Reading a minibinder's interface on a PurM-like N-terminal domain, one step at a time

Target, a PurM-like N-terminal domain-containing protein from Bilateria: MPRIGIGMDSCVIPLRHGGLSLVQTTDFFYPLVDDPYMMGRIACANVLSDLYAMGITECDNMLMLLSVSQRMTEKERDKVVPLMIRGFKDAAEEGGTSVTGGQTVVNPWIIIGGVATVVCQPNEFIM
Starting binder, a 63-residue minibinder: DYERLKYYAFVVIFLFLNFKRKLRKRSKKSGDKKKERKAFKKAFKFFGNLLSDIFKKMEEASQ

The predicted pose of the binder on its target:
Amino acid sequence: MPRIGIGMDSCVIPLRHGGLSLVQTTDFFYPLVDDPYMMGRIACANVLSDLYAMGITECDNMLMLLSVSQRMTEKERDKVVPLMIRGFKDAAEEGGTSVTGGQTVVNPWIIIGGVATVVCQPNEFIM
Amino acid sequence: DYERLKYYAFVVIFLFLNFKRKLRKRSKKSGDKKKERKAFKKAFKFFGNLLSDIFKKMEEASQ
């Protein structure tokens, strides 16, 4: 297959116990909107949608991945980053899950995304 | 402002439609319409709530 579908891949890992599988998705992108709170909400929705696209409706946890721009002052980061994180956390809770970790780094660009993970039976997802 | 919020709504709709395309592609391959319907309902409610929040802010901004 060609290299089409970058960012559309999900992994399925059969676990050693109980005939269960771990399903995990990841995605991140440049900001699609310029409001930090909405940026976080939309990013979370995008990540969760990749899990839903496999026919799964449950998510056990999320991790948040956040890169903030080095062009921002410390004062700007102190205002913007908590809003980005809050938006992501709020959307996760609306989706029936929670953010249990993540990482924030400083880079030239703003990048936002995350990881969604669920442990489920093999008959609970569509490949 | 209103134009900015309108753009946010377009972004949300685009993401929902992209999800729908991905889900439909897998469902056609597997033939599993039951999982497709269940996942669609979950996502529709989730994205719908997000979009509804944006629409409320747009109404406020238009006054």

The site on the target is built around the helix carrying Met38, Arg41, Ile42, Ala45, Asn46, Ser49, Tyr52 and Ala53. Loop residues Leu32 to Asp35 border one end, Gly55 and Thr57 lie past the other, and Glu94, Gly95 and the chain end from Asn123 to Met127 complete it. Much of this surface is nonpolar, with acidic residues around it. The binder covers it with two helices: helix 1 runs from the Asp34 loop towards Ile126, and helix 2 comes back from there towards Met38.

All structures and all changes in binding described here are computer predictions, and no experiment has confirmed them. Each step is compared with the baseline, meaning the best predicted design so far, and replaces it only if it is predicted to bind better.

1. Step 1 makes E36I and K42Y, both in helix 2 of the binder. Predicted affinity decreases, so the baseline stays as it is. Glu36 has only slight contact with the target's Ile126, and Ile36 rests on it more fully. Lys42 lies against the target's Tyr52 and Thr57 and hydrogen-bonds to the backbone of Thr57 and Gly95. Tyr42 keeps both neighbours but only the Gly95 bond. The lost polar contact may matter, though the two mutations are not separated.

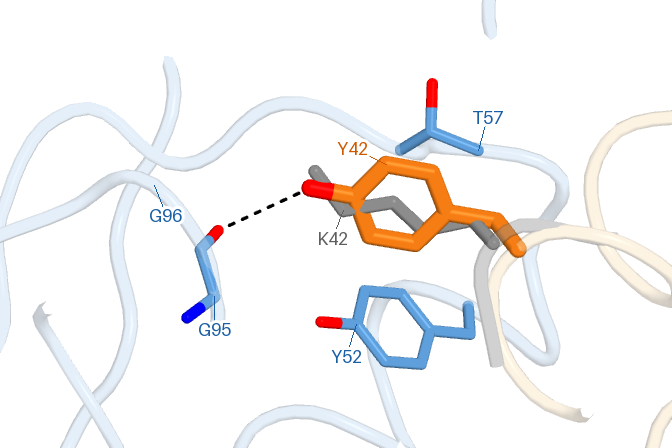
Close-up of K42Y, old side chain gray and new one orange, with target residues Tyr52, Thr57, Gly95 and Gly96 in blue. In every panel, a dashed line is a polar contact in that particular model; a bond that most other predictions lack is treated as absent in the text.

2. Step 2 makes Y7R, Y8I and L23S in helix 1 and L50M in helix 2. The set is predicted to be harmless, neither helping nor hurting, and the baseline is kept. Tyr7 gives up a hydrogen bond to the backbone of the target's Leu32, and Arg7 only grazes Val33. Ile8 stays against Val33, Asp35 and Met38 but loses Tyr8's hydrogen bonds to Asp34 and Asp35. Ser23 nearly loses touch with Ala53, while Met50 adds Met38 to Arg41. The gains and losses probably offset each other.

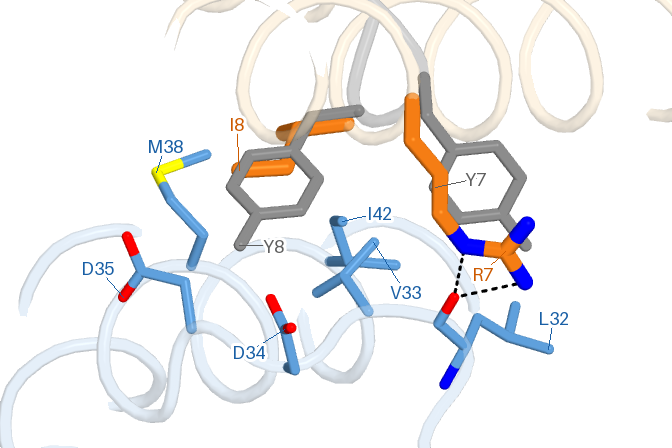
Close-up of Y8I and Y7R, with target residues Leu32, Val33, Asp34, Asp35, Met38 and Ile42 in blue.

3. Step 3 makes V12W and L15I, two mutations in helix 1. The result is a poorer predicted binder, and the baseline does not change. Val12 sits on the target's Ile42; Trp12 spreads over Met38, Arg41, Ile42 and Ala45. Ile15 stays on Asn46, as Leu15 does. Meanwhile Tyr8 loses its hydrogen bond to the backbone of Asp35, Val11 leaves Val33 and Phe19 leaves Ser49. Trp is much larger than Val, so it may gain its own contacts at its neighbours' expense.

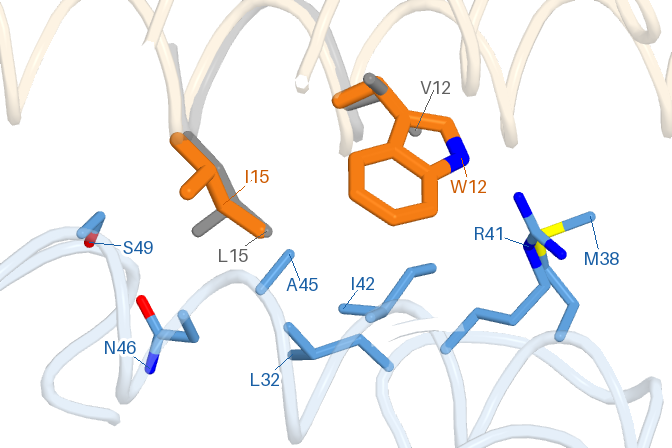
Close-up of V12W and L15I, with target residues Leu32, Met38, Arg41, Ile42, Ala45, Asn46 and Ser49 in blue.

4. Step 4 makes R4E and L15V in helix 1, with K42Q and I54M in helix 2. Predicted affinity falls, and none of the four is kept. Arg4 forms a salt bridge with the target's Asp34, while Glu4, now of the same charge as Asp34, finds no lasting partner. Gln42 still touches Tyr52 and Thr57 but makes neither of Lys42's backbone hydrogen bonds. Val15 and Met54 hold on to Asn46 and Met38. The lost polar contacts are a plausible cause, but the step cannot say which one counts.

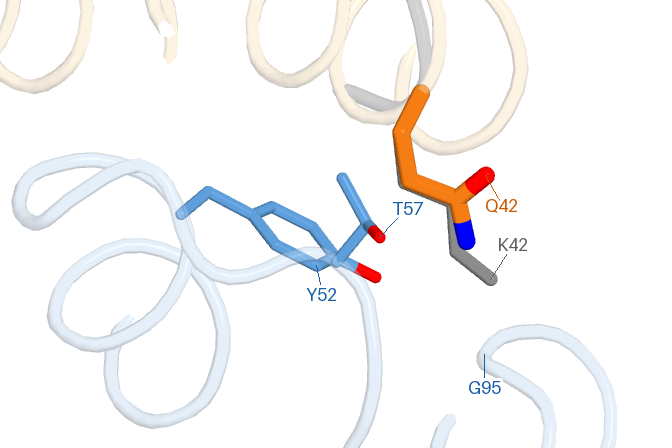
Close-up of K42Q, with target residues Tyr52, Thr57 and Gly95 in blue.

5. Step 5 makes R26F near the end of helix 1 and K38S in helix 2. This pair is predicted to be harmful, and the baseline remains. Arg26 hydrogen-bonds to the backbone of the target's Ala53 and lies along Ala53, Met54, Ile126 and Met127. Phe26 reaches only Met54 and Ile126, and it cannot make the side-chain hydrogen bond. Ser38, shorter than Lys38, has little hold on Thr57. Both positions lose contact, so the blame cannot be divided.

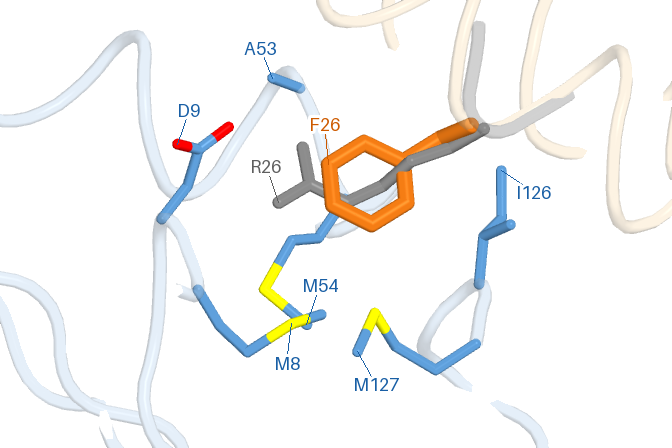
Close-up of R26F, with target residues Met8, Asp9, Ala53, Met54, Ile126 and Met127 in blue.

6. Step 6 makes F19N in helix 1 and A43Y in helix 2. Predicted affinity drops by a large margin, and the baseline stands. Phe19 covers the target's Ser49, Tyr52 and Ala53, whereas Asn19 touches only Ser49. Tyr43 takes up much of that surface, meeting all three residues and hydrogen-bonding to the backbone of Ser49 and Ala53, yet the prediction is still much poorer. Arg26 also loses its Ala53 hydrogen bond. A small polar Asn is probably a weak replacement for an aromatic ring here, although Tyr43 may share the fault.

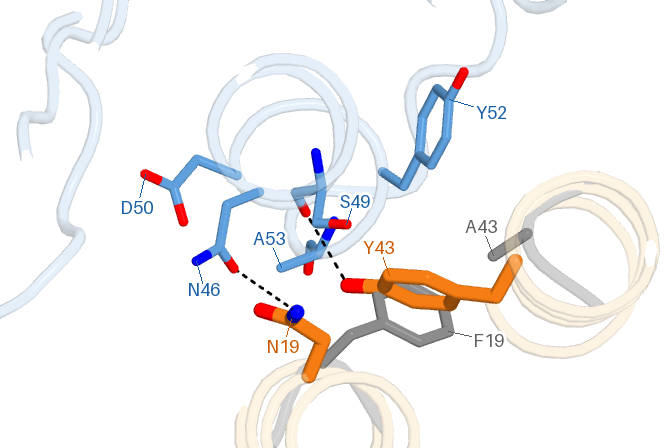
Close-up of F19N and A43Y, with target residues Asn46, Ser49, Asp50, Tyr52 and Ala53 in blue.

7. Step 7 makes K42R and L50S, both in helix 2. The pair gives a poorer predicted binder, so the baseline is unchanged. Arg42 keeps the positive charge, touches Tyr52, Thr57 and Gly95 on the target, and holds the Gly95 backbone hydrogen bond but not the one to Thr57. Ser50 has only slight contact with Arg41, which Leu50 rests on properly. Small, polar Ser is the likelier weak point, but this is an inference, since the mutations come together.

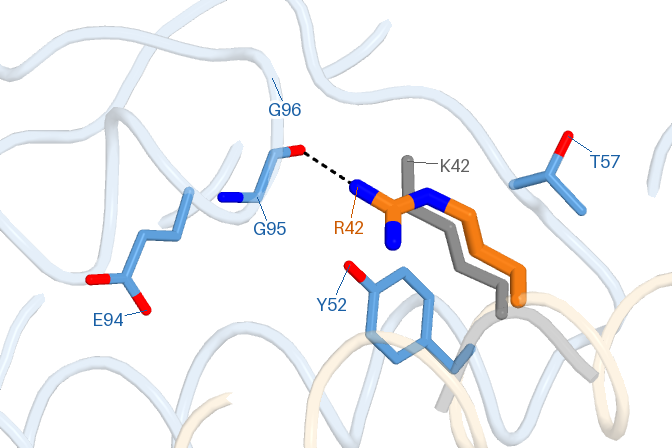
Close-up of K42R, with target residues Tyr52, Thr57, Glu94, Gly95 and Gly96 in blue.

8. Step 8 makes Y7L, V11K and F19L in helix 1 and D53N in helix 2. Predicted affinity holds about level, and the baseline is retained. Leu7 lies on the target's Leu32 in place of Tyr7's backbone hydrogen bond. Lys11 leaves Leu32, Val33 and Ile42 for Phe29. Leu19 keeps Ser49 and Tyr52 but not Ala53. Asn53 loses Asp53's salt bridge with Arg41, but also its like charge near Glu94, so that exchange may roughly balance.

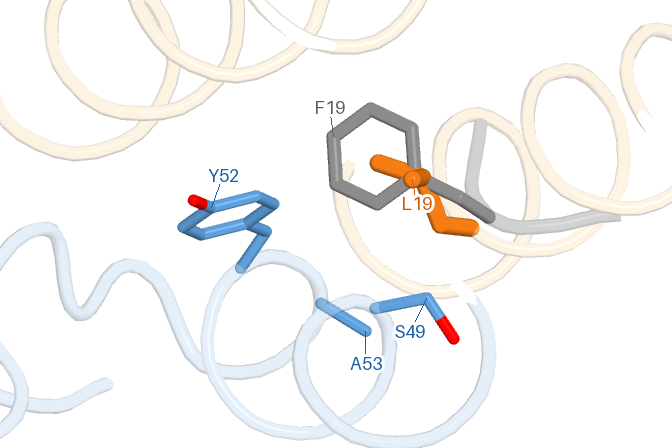
Close-up of F19L, with target residues Ser49, Tyr52 and Ala53 in blue.

9. Step 9 makes R4H in helix 1 and E36M, F46W and D53V in helix 2. Predicted affinity falls steeply, and the baseline stays put. The model does not settle on a reliable placement for this version, so its new contacts cannot be read. What is at stake is clearer: Arg4's salt bridge with the target's Asp34, Asp53's with Arg41, and Phe46's broad contact with Ala45, Leu48, Tyr52, Ala91, Glu94 and Gly95. Which mutation does the damage is unknown.

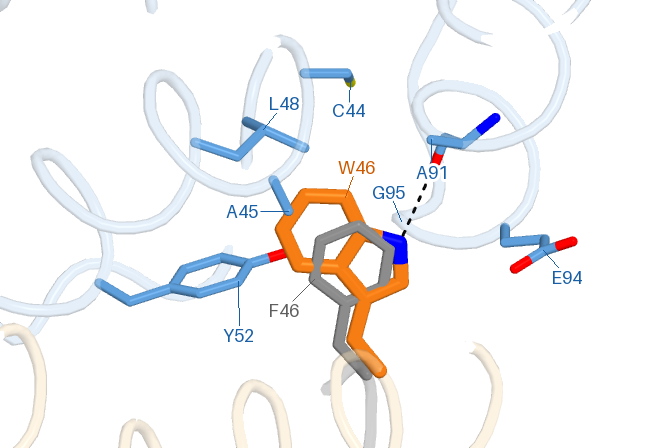
Close-up of F46W, with target residues Cys44, Ala45, Leu48, Tyr52, Ala91, Glu94 and Gly95 in blue.

10. Step 10 makes Y7I and L23W in helix 1, with A39S and K42F in helix 2. The set is predicted to be strongly harmful, and the baseline is kept. Ile7 loses the target altogether, and bulky Trp23 only skims Tyr52 and Ala53. Ser39 stays on Gly55. Phe42 keeps Tyr52 and Thr57 but has no side-chain group to hydrogen-bond with the backbone there. Lys35 also comes away from Phe125 and Ile126. Several contacts weaken together, so no single mutation can be blamed.

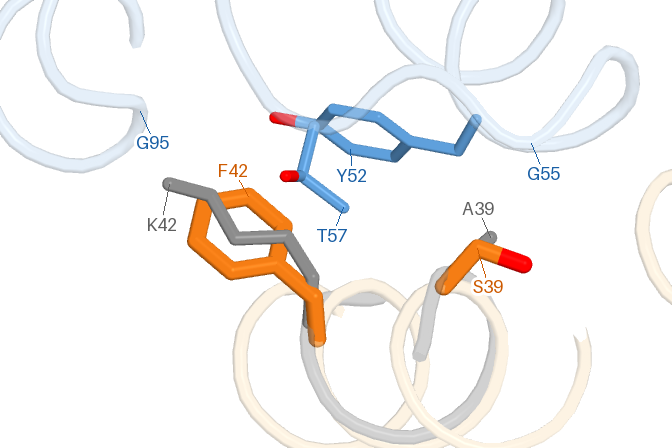
Close-up of K42F and A39S, with target residues Tyr52, Gly55, Thr57 and Gly95 in blue.

11. Step 11 makes K22A in helix 1 and F46V in helix 2. Predicted affinity increases, and both mutations enter the baseline. Lys22 has a salt bridge with the target's Asp50 and rests on Ala53; Ala22 keeps only a trace of the latter. Val46 holds Ala45 and Tyr52 but leaves Leu48, Ala91, Glu94 and Gly95. Lys42 loses its Thr57 hydrogen bond, and Leu50 adds Ile42. On balance contacts are lost, so they do not explain the improvement.

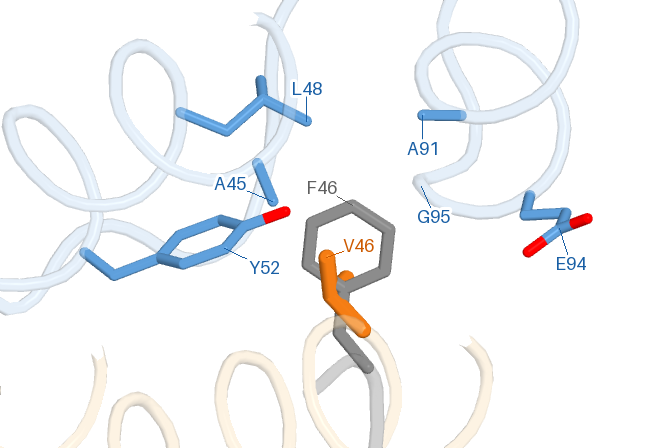
Close-up of F46V, with target residues Ala45, Leu48, Tyr52, Ala91, Glu94 and Gly95 in blue.

12. Step 12 makes Y7N in helix 1 and K35L, A39G and L50I in helix 2. This is a better predicted binder, and all four mutations join the baseline. Leu35 gives up Lys35's hydrogen bond to the backbone of the target's Asn123 but still covers Glu124, Phe125 and Ile126. Asn7 and Gly39 touch the target only lightly, and Ile50 stays on Arg41 and Ile42. Ser30 and Asp32 now rest on Ile126. A nonpolar side chain probably suits Phe125 and Ile126, though credit belongs to the set.

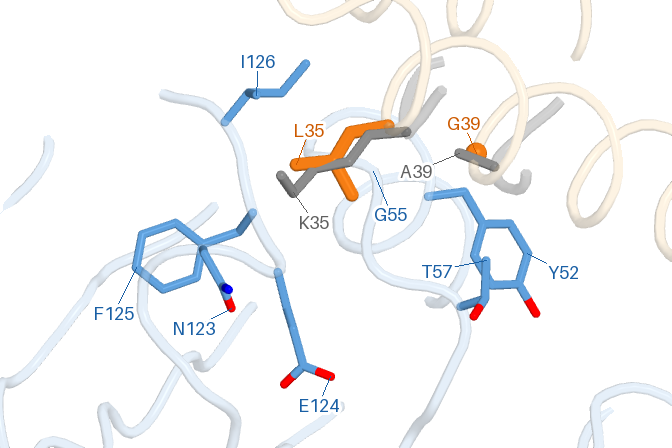
Close-up of K35L and A39G, with target residues Tyr52, Gly55, Thr57, Asn123, Glu124, Phe125 and Ile126 in blue.

13. Step 13 makes R4E and A22K, both in helix 1. Predicted affinity is essentially unchanged, and the baseline keeps Arg4 and Ala22. Glu4 swaps a salt bridge with the target's Asp34 for a like charge beside it. Lys22 gains salt bridges with Asp9 and Asp50, where Ala22 only brushes Ala53. Tyr8 regains its hydrogen bond to the backbone of Asp35, while Lys42 leaves Gly95. The charge gained at one position may offset the charge clash at the other.

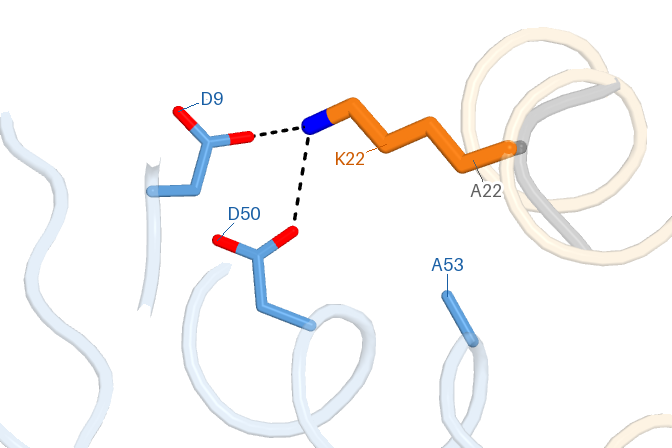
Close-up of A22K, with target residues Asp9, Asp50 and Ala53 in blue.

14. Step 14 makes L15A, R26K and S30F in helix 1 and L35I in helix 2. Predicted affinity goes down, and the baseline is not altered. Ala15 loses the target's Leu32 and nearly loses Asn46. Lys26 still lies along Ala53, Met54, Ile126 and Met127 but lacks Arg26's hydrogen bond to the backbone of Ala53. Phe30 loses Ser30's contact with Ile126. Ile35 keeps all of Leu35's contacts and adds Gly55, so the trouble more likely lies in the shrunken contacts of helix 1.

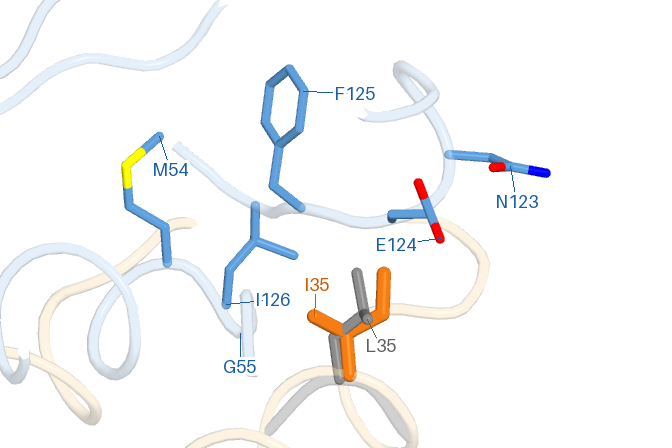
Close-up of L35I, with target residues Met54, Gly55, Asn123, Glu124, Phe125 and Ile126 in blue.

15. Step 15 makes F19L, A22G and L23I in helix 1 and K38M in helix 2. The outcome is a far poorer predicted binder, and the baseline holds. Leu19 keeps the target's Ser49 and Ala53 but loses Tyr52. Gly22 has no contact, and Ala22 had little to lose. Ile23 stays on Ala53 and Met38 on Thr57. These small changes in contact do not account for so large a drop.

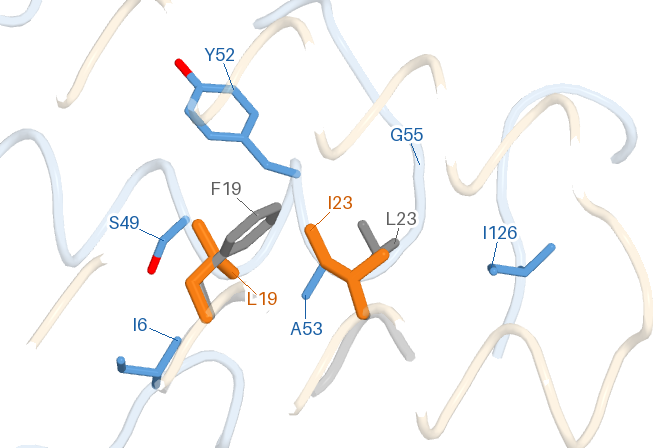
Close-up of F19L and L23I, with target residues Ile6, Ser49, Tyr52, Ala53, Gly55 and Ile126 in blue.

16. Step 16 makes Y8V, V11I, L15F and F19L, all in helix 1. Together they are predicted to be severely harmful, and the baseline is untouched. The whole binder settles in a different position on the target. Val8 loses the hydrogen bond to Asp34 and moves to Leu32 and Ile42; Ile11 only grazes Leu32. Phe15 reaches Asn46 and Ser49, and Leu19 keeps just Tyr52. Changing the size of four neighbouring side chains probably disturbs the fit of this helix, but no one mutation can be singled out.

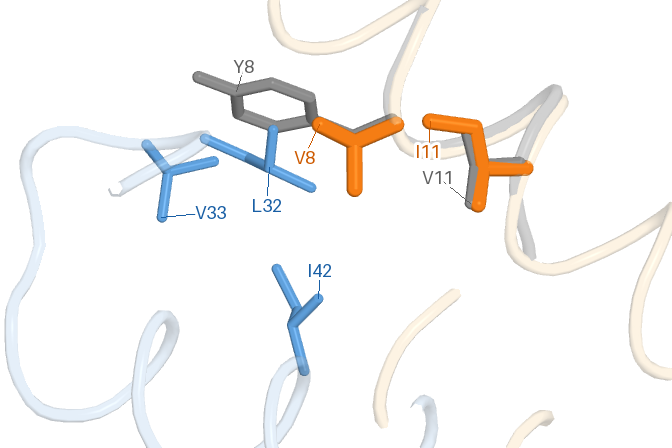
Close-up of Y8V and V11I, the old binder laid onto the new pose, with target residues Leu32, Val33 and Ile42 in blue.

17. Step 17 makes A22K in helix 1 and V46L in helix 2. The pair is predicted to be neutral, and the baseline remains the step 12 design. Lys22 forms a salt bridge with the target's Asp50, and Leu46 adds Leu48 and Glu94 to Ala45 and Tyr52. In exchange, Val11 and Ile50 both leave Ile42. The new contacts probably do little more than replace the lost ones.

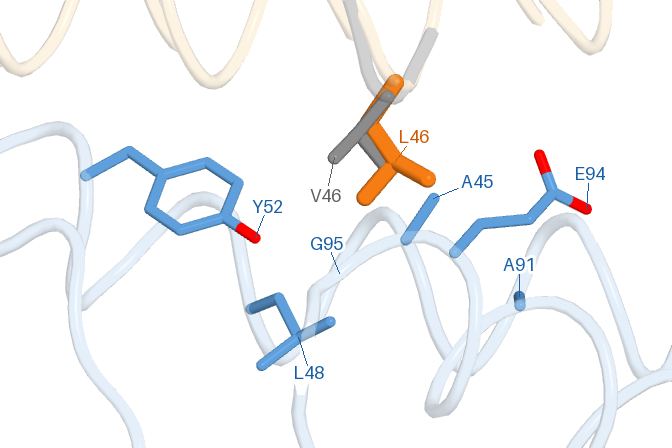
Close-up of V46L, with target residues Ala45, Leu48, Tyr52, Ala91, Glu94 and Gly95 in blue.

The best predicted design overall is therefore the one from step 12, carrying Y7N, K22A, K35L, A39G, F46V and L50I. It is predicted to bind far better than the starting binder.

Final binder: DYERLKNYAFVVIFLFLNFKRALRKRSKKSGDKKLERKGFKKAFKVFGNILSDIFKKMEEASQ

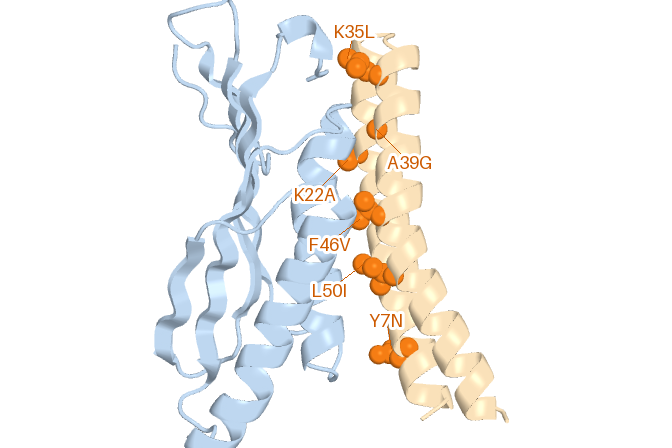
The whole final complex, target pale blue and binder pale orange, with the side chains that differ from the start as orange spheres.

What does this target want from a binder? The predictions favor a mostly nonpolar helix 1 over the target's central helix. Keep Phe19 on Ser49, Tyr52 and Ala53: Asn appears only in a much poorer set, and Leu gives mixed results. Keep Leu15, since Ile, Val, Ala and Phe all come in sets predicted to be worse, and keep Val12 rather than Trp. At position 26, Arg looks better than Phe or Lys, perhaps because it combines a long side chain with a hydrogen bond to the backbone of Ala53.

In helix 2, a medium-sized nonpolar residue suits position 46, where Val and Leu score alike and Trp appears only in a failed set. Position 50 also favors a nonpolar side chain, Ile in the best design, over Ser. Leu35 suits the Phe125 and Ile126 end. Lys42 is worth keeping, since Tyr, Gln, Arg and Phe all come with losses, though the contacts do not fully say why. Position 39 should stay small.

Charge seems to matter less than the acidic surroundings suggest. Lys22's salt bridge to Asp50 can go and return without clear effect, and results at Arg4 and Asp53 are mixed. Position 7 tolerates several side chains. Avoid large aromatics at crowded positions and several size changes at once along helix 1. Most of these mutations were tried in groups, so each lesson is a predicted tendency, best tested one mutation at a time.